# Redesigning a three-helix minibinder against an M23 family metallopeptidase from *Nocardioides*

Target sequence, which may be one domain of the protein: MTINHLARRKFTPAQLLALARDNARARWRRGRAVVPVRSSDGVTPYPTTYPYGVKSSAYAAGRHTGEDHACPVGSLAVATAPGTVEYAGPASARWGSAYGNQVIVRTADNRYDYAHNHLSSWKVSAGQKVQPGDVLGLTGATGNVTGPHSHFEARAAGGRYGSDVHPIRVKVNGPARRARLAKAKK
Starting binder, a 63-residue minibinder: MKKEFKEFIENFKRYVAENYPDAGAAIRDLKKSAKDPEQRELIMQAFGFSKEQFDEFLKELER

Computed backbone of the complex, before any changes:
């Protein structure tokens, strides 16, 4: 059964977007990955199209430092975890011009910076608190790219180029896992 | 092969052709990374593939 069937029956575009946001929050609470890109219609999935960590001389770090999600310009970049917006604007000096327009979220546990890159625009401001599924901005093709996509990259908080960590590990590190780790320390 | 899976493969091929100067190298680099069992598992998780789907995906990249 496709989501188009449900959309034709009852839901406005705004209602579909709210359902997608609520689903992202529920996924994060269950310790499941939240996809950083959602269609503007709330129904089209944009899965990973090129994975993190692939070794290649095409990258200055010798590897792909984030994960790519092919998507049309104007798709929704969404928060994947609770946090505070560390930066929203044109490519930051710390990350460099190749990343294009960015929103960077500092996770609530202060361990990571999650960057949403190549954006066409941002919809949030530094200091703003966010929850999983909250819209951060619109995807684009800004910076050193030739086609529209999202590059989602995780680094240790305050980290520089080369301090990237695997996005899958950080995307599944929700409250259930943290509670289990805290319990194990006792 | 399911329609959604075929669409993913075609979208992947289009994506690398559009975004990499050498799409063949991008595909070869991915295949090389997938030879390491730990990387293979993480790539499978990133794509949302079962082991069977990932094996079929790699075969489709060989033609």
């Amino acid at each position: 059964m496709t989501i188009n069937h449900l959309a034709r029956r009852k839901f406005t575009p705004a209602q579909l977007l709210a359902l997608a946001r609520d689903n992202a929050r529920a996924r994060w609470r269950r310790g499941r990955a939240v996809v950083p890109v959602r269609s503007s219609d709330g129904v089209t999935p944009y899965p990973t199209t090129y994975p993190y960590g692939v070794k290649s001389s095409a990258y200055a770090a010798g590897r792909h430092t984030g994960e790519d999600h092919a998507c049309p310009v104007g798709s929704l970049a969404v928060a994947t975890a609770p946090g505070t917006v560390e930066y929203a604007g044109p490519a930051s000096a710390r990350w460099g011009s190749a990343y294009g327009n960015q929103v960077i979220v500092r996770t609530a546990d202060n361990r990571y910076d999650y960057a949403h890159n190549h954006l066409s625009s941002w919809k949030v401001s530094a200091g703003q608190k966010v929850q999983p599924g909250d819209v951060l901005g619109l995807t684009g093709a800004t910076g050193n790219v030739t086609g529209p996509h999202s590059h989602f990259e995780a680094r240790a908080a305050g980290g520089r180029y080369g301090s990237d960590v695997h996005p899958i590990r950080v995307k599944v590190n929700g409250p259930a896992r943290r509670a289990r780790l805290a319990k194990a320390k006792k | 092969m399911k329609k959604e899976f075929k669409e993913f493969i075609e979208n992947f091929k289009r994506y690398v052709a559009e975004n990499y100067p050498d799409a063949g190298a991008a595909i070869r680099d991915l295949k090389k990374s997938a030879k390491d069992p730990e990387q293979r598992e993480l790539i499978m998780q990133a794509f949302g593939f079962s082991k069977e789907q990932f094996d079929e995906f790699l075969k489709e990249l060989e033609r």

Many M23 family enzymes cut peptide cross-links in bacterial cell walls. The binder sits mainly on a target loop running from Pro47 to Ser56, with Tyr50 and Pro51 near the middle of its contacts. Around that loop lie the target's Tyr59, Asp68, Ala70, the Thr146 to His149 stretch, His166 and Ile168.

In the starting binder, helix 1 supplies Phe8, Phe12, Tyr15, Val16, Glu18 and Asn19, and Tyr20 follows in a loop. Helix 2 adds Ala26, Asp29, Leu30 and Ser33, while helix 3 brings Glu38, Leu42, Ile43, Ala46 and Phe47.

The structures are computed models, and every verdict on binding is a prediction drawn from them, not a laboratory measurement.

## Trial 1: Val16Gln

Val16Gln was predicted to be strongly deleterious, and the starting binder remained the working design. On helix 1, Val16 had rested against the target's Tyr50. With Gln16 the model found no reliable placement, so no new contacts can be read. A likely reason is that a polar side chain suits this nonpolar contact poorly.

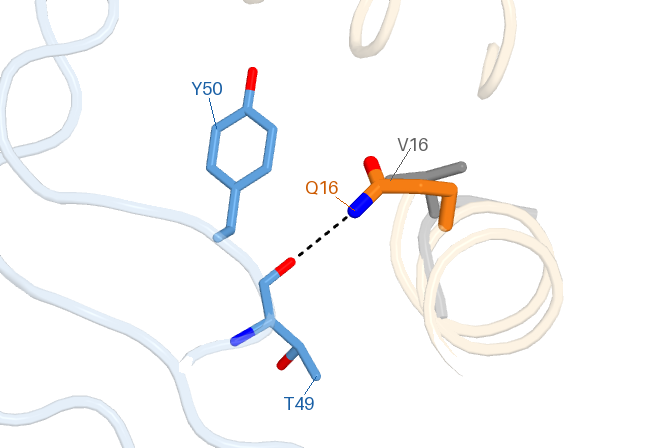
Val16Gln near target residues Thr49 and Tyr50, with the old side chain gray, the new one orange and the target blue. In every panel, a dashed line is a polar contact in that particular model; some don't hold up in repeat predictions, and the text doesn't count them.

## Trial 2: Tyr20Met

The Tyr20Met design is more likely to bind, by the model, and became the working design. Tyr20, in the loop after helix 1, had touched the target's Tyr50 and hydrogen-bonded to Tyr59. Met20 kept the first contact and lost the second. Phe8's contact with Pro47 and Glu38's salt bridge with Arg169 disappeared too, so the contacts do not explain the gain.

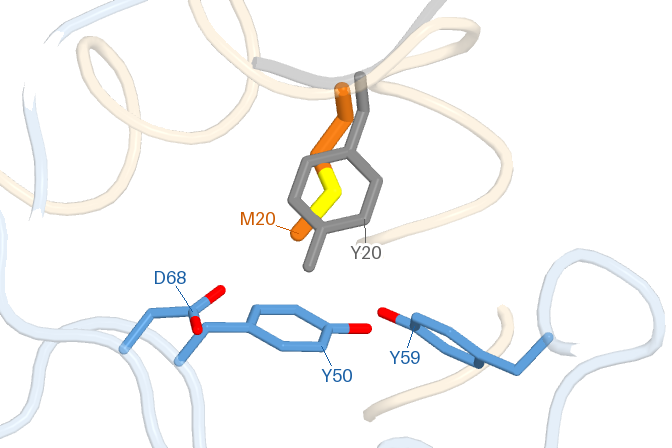
Tyr20Met beside target residues Tyr50, Tyr59 and Asp68.

## Trial 3: Asn19Leu and Ser33Trp

Together, Asn19Leu and Ser33Trp made binding far less likely, by the model, so neither was kept. Asn19's side chain had hydrogen-bonded to the backbone of the target's Gly147. On helix 2, Ser33 had touched Val54 and hydrogen-bonded to the backbone of Lys55. The pair left no dependable pose. Neither new side chain can form a hydrogen bond like the one it replaced at Asn19, or match the small size of Ser33, which may be why; the trial cannot divide the blame.

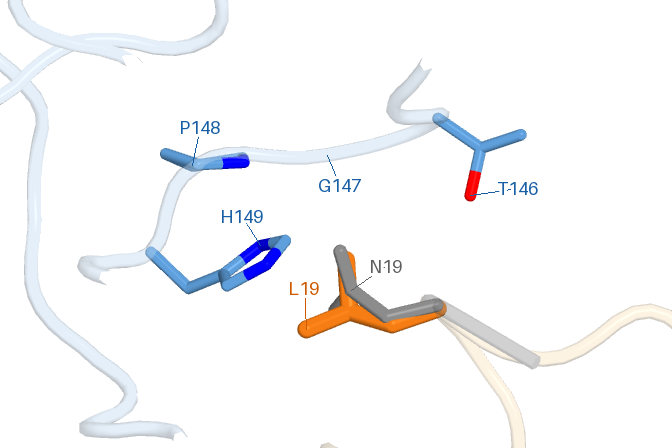
Asn19Leu laid onto the earlier design's pose, near target residues Thr146, Gly147, Pro148 and His149.

## Trial 4: Leu30Ile and Ala46Leu

The pairing of Leu30Ile with Ala46Leu was predicted to be strongly deleterious, and the working design stood. Leu30, on helix 2, had packed against the target's Pro51; Ala46, on helix 3, had made only slight contact with Thr48 and Pro51. No trustworthy pose emerged. The extra bulk of Leu46 may have been hard to fit, but the effect of Ile30 cannot be separated from it.

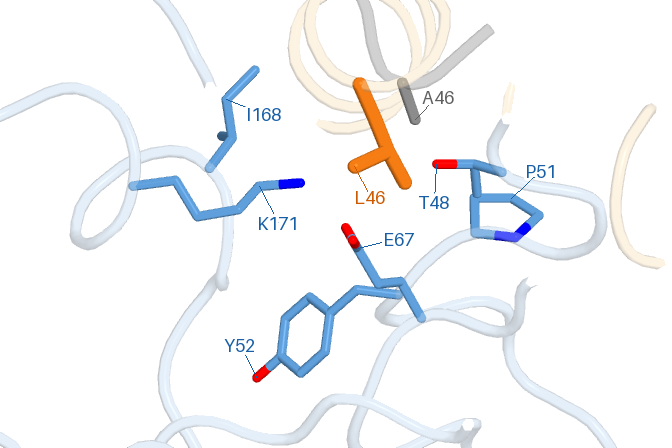
Ala46Leu near target residues Thr48, Pro51, Tyr52, Glu67, Ile168 and Lys171.

## Trial 5: Phe12Ser and Met20Lys

With Phe12Ser and Met20Lys in place, predicted affinity was much lower, and both were dropped. Phe12 on helix 1 and Met20 in the following loop had each packed on the target's Tyr50. The model could not place the variant with confidence. Both substitutions exchange a nonpolar side chain for a polar one, a plausible cause, although their separate effects are unknown.

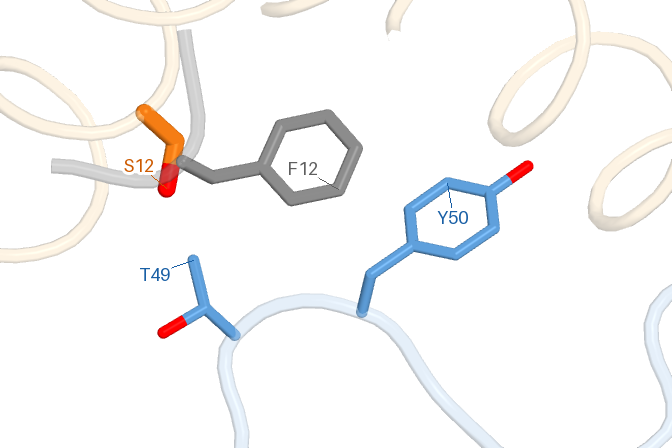
Phe12Ser laid onto the earlier design's pose, near target residues Thr49 and Tyr50.

## Trial 6: Tyr15Phe and Phe47Tyr

Predicted affinity was higher with Tyr15Phe and Phe47Tyr, which both entered the working design. On helix 1, Phe15 retained Tyr15's packing against the target's Thr49, Tyr50, Asp68, Ala70 and His149 but lost the hydrogen bond to Asp68. On helix 3, Phe47 had touched Pro51; Tyr47 also reached Thr48 and Thr49 and hydrogen-bonded to the backbone of Thr49. That added polar contact may have helped, though the pair was tested only as a unit here.

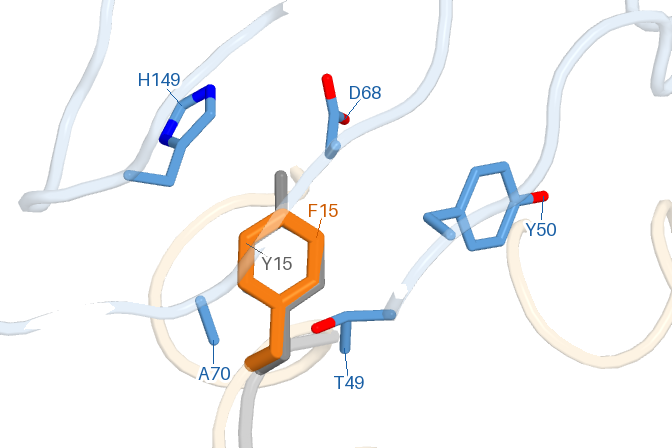
Tyr15Phe among target residues Thr49, Tyr50, Asp68, Ala70 and His149.

## Trial 7: Phe15Met and Asp29Ala

Phe15Met and Asp29Ala left the binder far less likely to bind, by the model, and were not carried forward. Phe15 had packed across the target's Thr49, Tyr50, Asp68, Ala70 and His149, while Asp29 on helix 2 had touched and hydrogen-bonded to Ser56. No pose was reliable enough to show replacements for these contacts. The variant lost both an aromatic ring and a charged, hydrogen-bonding group; either loss could matter.

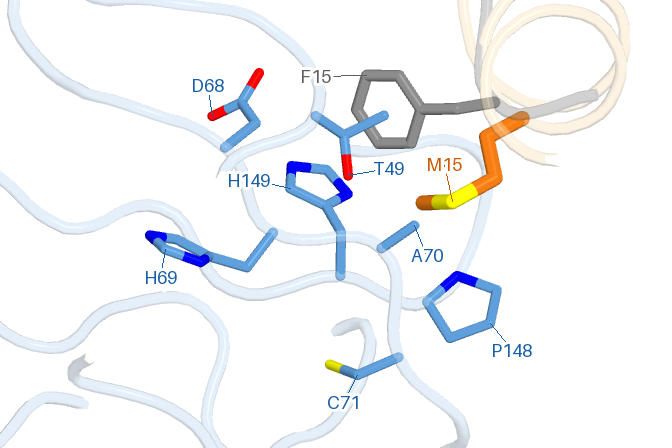
Phe15Met laid onto the earlier design's pose, near target residues Thr49, Asp68, His69, Ala70, Cys71, Pro148 and His149.

## Trial 8: Ser33Asn

Ser33Asn was predicted to be deleterious, though less severely than a collapse of the pose, and Ser33 stayed. Asn33 still touched the target's Val54, gained contact with Lys55 and kept a hydrogen bond to the backbone of Lys55. The listed contacts therefore do not account for the decline; the larger side chain may simply fit less comfortably.

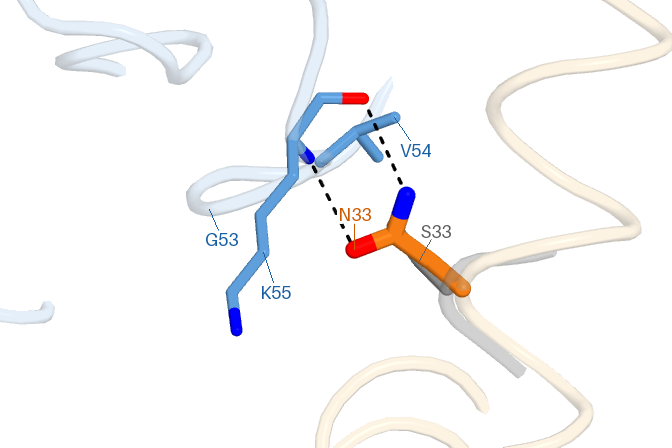
Ser33Asn near target residues Gly53, Val54 and Lys55.

## Trial 9: Asp29Leu

For Asp29Leu, predicted affinity was much lower, leaving the working design unchanged. Asp29 had hydrogen-bonded to the target's Ser56 and packed against it. Leu29 gave no confident arrangement. Its nonpolar side chain cannot hydrogen-bond to Ser56, which probably contributed, and here no second substitution clouds the result.

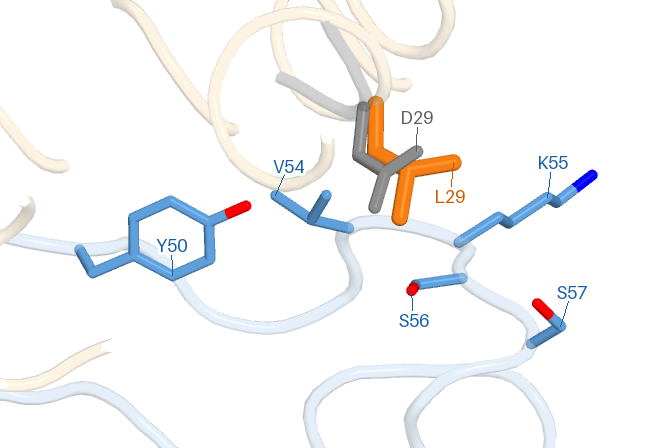
Asp29Leu laid onto the earlier design's pose, near target residues Tyr50, Val54, Lys55, Ser56 and Ser57.

## Trial 10: Leu30Lys

Leu30Lys was predicted to be strongly deleterious and was set aside. Leu30 had packed on the target's Pro51, a nonpolar contact on helix 2. The model gave no firm position for Lys30. Placing a positive charge where a greasy side chain had been is a likely source of the trouble.

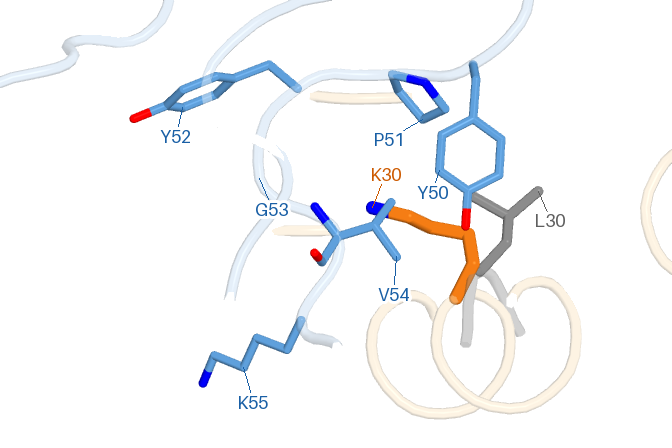
Leu30Lys laid onto the earlier design's pose, near target residues Tyr50, Pro51, Tyr52, Gly53, Val54 and Lys55.

## Trial 11: Phe15Gln and Asp29Trp

Phe15Gln with Asp29Trp is far less likely to bind, by the model, so the working design held. The binder shifted on the target. Gln15 now touched Tyr46 and Pro47, and Trp29 met Tyr50, Pro51 and Val54 instead of Ser56. Asn11 gained a hydrogen bond to the backbone of Pro45, Phe12 moved to Pro47, and Asn19 packed on Ala70. In exchange, Phe12 and Val16 lost Tyr50, and residue 18 lost its backbone hydrogen bond to Thr146. Swapping an aromatic ring for a polar chain at position 15 may have loosened the original fit, but Trp29 could be equally responsible.

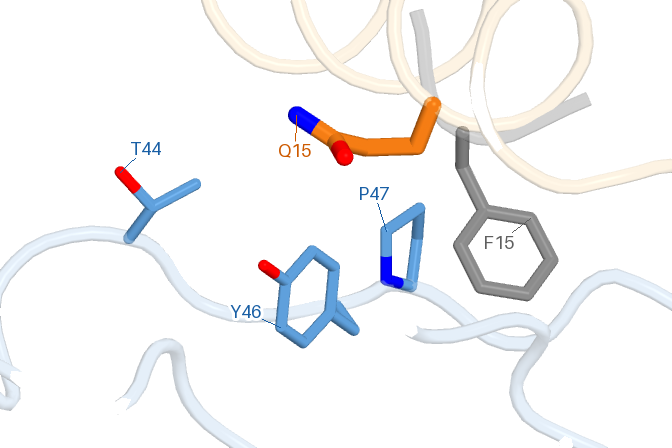
Phe15Gln, with the old binder laid onto the new pose, near target residues Thr44, Tyr46 and Pro47.

## Trial 12: Glu18Gln and Gln39Met

The combination of Glu18Gln and Gln39Met was predicted to be beneficial, and both joined the working design. On helix 1, residue 18 kept its hydrogen bond to the target's Thr146, as expected of a bond made by the binder's backbone. On helix 3, Gln39 had only grazed Gly53, whereas Met39 packed against it. The less polar side chain may favor that contact, but the trial does not isolate either substitution.

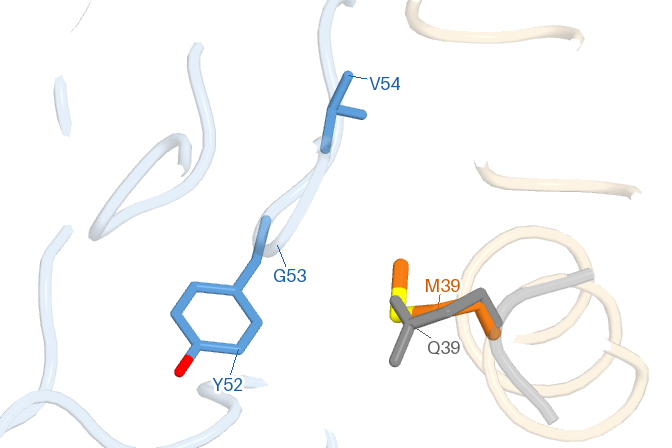
Gln39Met near target residues Tyr52, Gly53 and Val54.

## Trial 13: Gln45Met

Gln45Met was predicted to be neutral, and Gln45 was retained. This helix 3 residue had made only marginal contact with the target's Ile168; Met45 packed on Leu181 instead. Gln18 also gained contact with Gly147. Exchanging one peripheral contact for another may explain why so little changed.

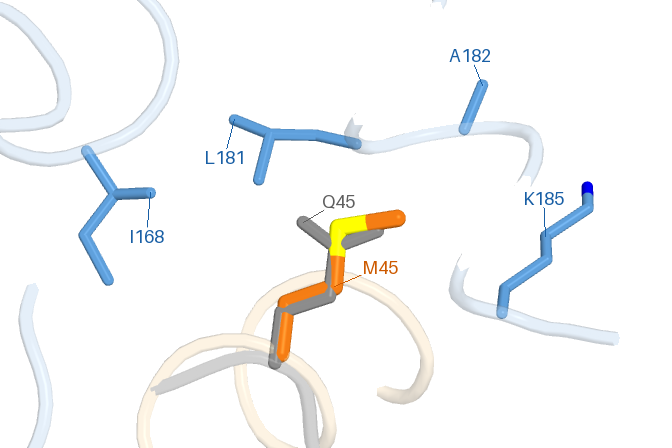
Gln45Met near target residues Ile168, Leu181, Ala182 and Lys185.

## Trial 14: Tyr47Leu

After Tyr47Leu, the design was far less likely to bind, by the model, and Tyr47 remained. Tyr47 had packed on the target's Thr48, Thr49 and Pro51 and hydrogen-bonded to the backbone of Thr49. Leu47 kept only Thr48. Leucine has neither an aromatic ring nor a polar group, a reasonable explanation for a loss that belongs to this position alone.

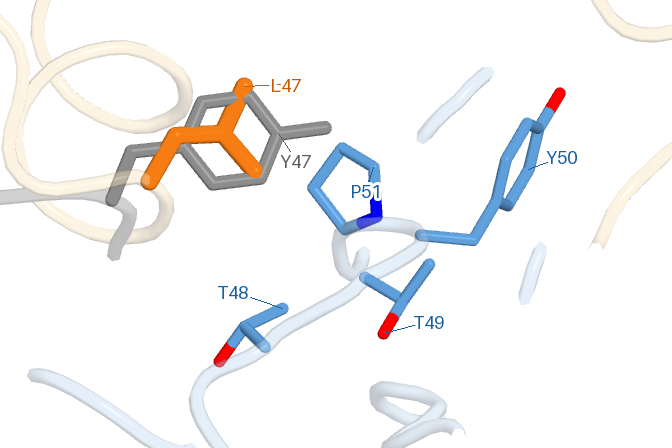
Tyr47Leu near target residues Thr48, Thr49, Tyr50 and Pro51.

## Trial 15: Phe15Tyr and Tyr47Phe

Phe15Tyr and Tyr47Phe, which reverse the pair from Trial 6, were predicted to be strongly deleterious and were rejected. Tyr15 kept all of Phe15's packing and regained the hydrogen bond to the target's Asp68. Phe47, however, touched only Pro51, without the hydrogen bond to Thr49, and Phe12 lost its contact with Thr49. The missing polar group at position 47 may outweigh the one regained at 15, though the two were changed together.

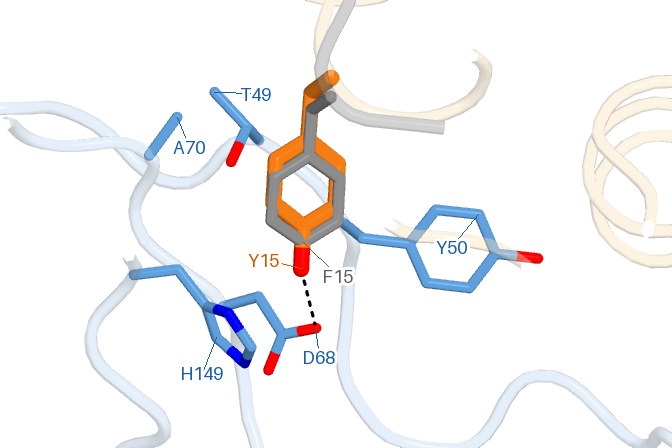
Phe15Tyr among target residues Thr49, Tyr50, Asp68, Ala70 and His149.

## Trial 16: Phe15Asn and Gln18Pro

Predicted affinity was much lower for Phe15Asn plus Gln18Pro, and the working design was kept. The binder moved, leaving neither new residue in steady contact with the target. Phe12 and Val16 lost Tyr50, and Asn19 lost its hydrogen bond to the backbone of Gly147; Pro21 gained contact with Thr146. Proline tends to disrupt helices, so Pro18 may have disturbed helix 1, but losing the aromatic ring at 15 could also have contributed.

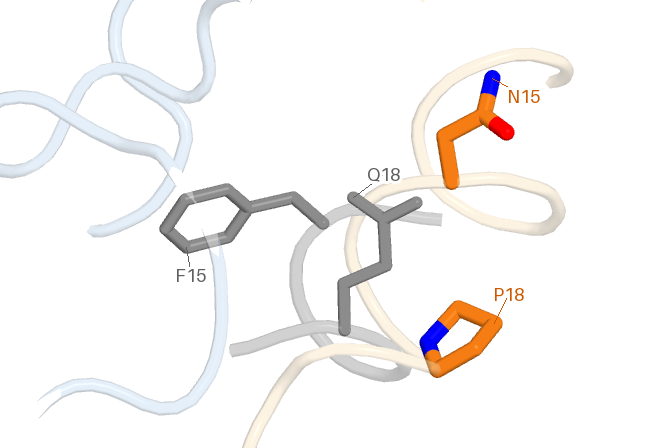
Phe15Asn and Gln18Pro, with the old binder laid onto the new pose and no target residue close enough to be drawn.

## Trial 17: Ala26Asn and Asp29Ser

Ala26Asn and Asp29Ser together made a design far less likely to bind, by the model, and neither was adopted. On helix 2, Ala26 had packed on the target's Tyr50 and hydrogen-bonded to it through its backbone, while Asp29 had engaged Ser56. No credible pose resulted. Asn26 is larger and more polar, and Ser29 lacks aspartate's charge; either change may have hurt.

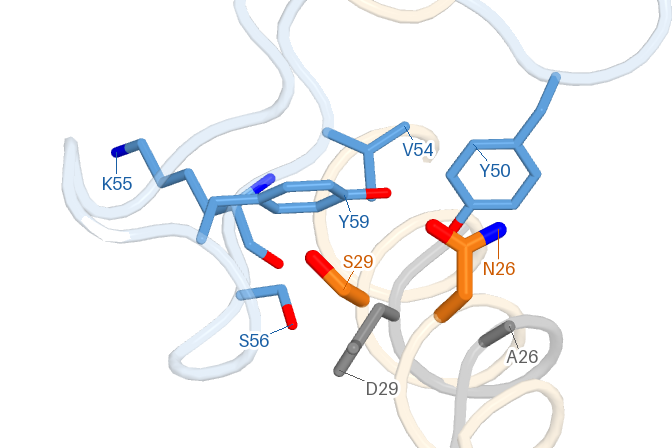
Asp29Ser and Ala26Asn laid onto the earlier design's pose, near target residues Tyr50, Val54, Lys55, Ser56 and Tyr59.

## Trial 18: Phe15Met and Asp29Tyr

Phe15Met with Asp29Tyr was predicted to be strongly deleterious, and the working design was unchanged. Again Phe15's broad packing and Asp29's contact with the target's Ser56 were at stake, and again no secure pose formed. Tyr29 is polar but uncharged, so the loss of aspartate's charge is one possible cause, alongside the loss of the ring at 15.

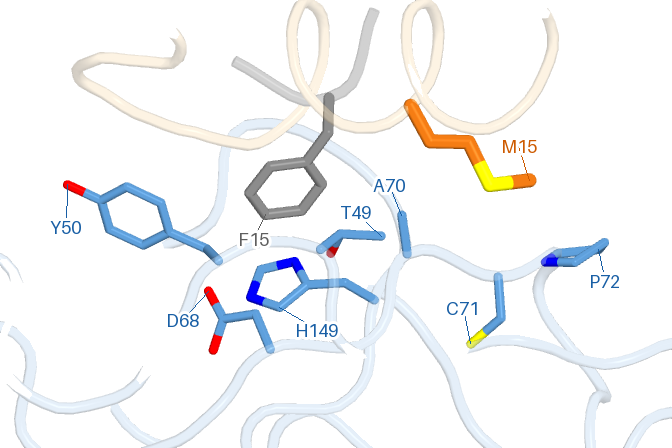
Phe15Met near target residues Thr49, Tyr50, Asp68, Ala70, Cys71, Pro72 and His149.

## The best design

The overall best was the working design from Trial 12, which carries Tyr15Phe, Glu18Gln, Tyr20Met, Gln39Met and Phe47Tyr. By the model, it is far more likely to bind than the starting binder, and its predicted interface is confident.

Best binder sequence: MKKEFKEFIENFKRFVAQNMPDAGAAIRDLKKSAKDPEMRELIMQAYGFSKEQFDEFLKELER

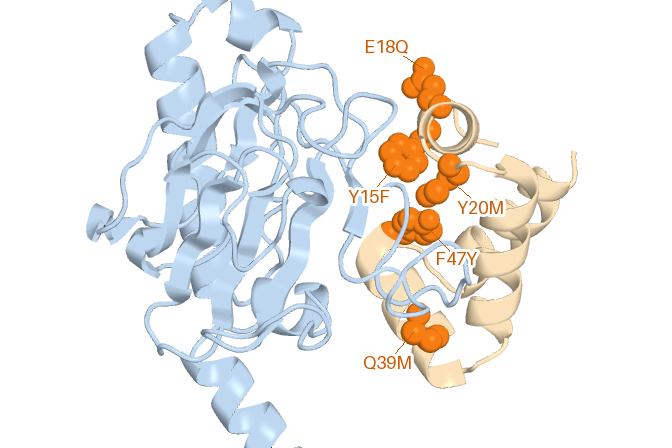
The whole final complex, with the target pale blue, the binder pale orange and the side chains that differ from the start shown as orange spheres.

## What this target wants from a binder

The predictions favor a nonpolar surface against the target's Tyr50 and Pro51. Val16 and Leu30 have the clearest support, since a polar or charged replacement at either was strongly unfavorable on its own. Phe12 and Met20 fit the same pattern, but their polar replacements were tested together. Phe8, Leu42 and Ile43 also line the modeled interface, though no trial changed them.

Position 47 is predicted to want tyrosine, which combines an aromatic ring with a hydrogen bond to the backbone of Thr49. Leucine failed there alone. At position 15, the best design has phenylalanine; methionine, glutamine and asparagine all appeared in poor designs, but always with a second change. Whether phenylalanine truly surpasses tyrosine there remains open, because those swaps always came paired with position 47.

Aspartate at 29 appears valuable opposite Ser56: leucine failed alone, and alanine, tryptophan, serine and tyrosine failed in combinations. Ser33 is best left small, since even asparagine was unfavorable by itself. Asn19 offers a hydrogen bond to the backbone of Gly147, and small alanines at 26 and 46 suit their close contacts, but the evidence at these three positions comes only from paired substitutions.

At the edges, Met39 and Gln18 arrived together in a favorable design, so their individual value is uncertain, and position 45 tolerated either glutamine or methionine. Overall, the predictions advise against polar groups facing Tyr50 and Pro51, extra bulk at Ser33, and the loss of Asp29 or Tyr47. Proline within helix 1 also looks risky, though it was tried only alongside another change.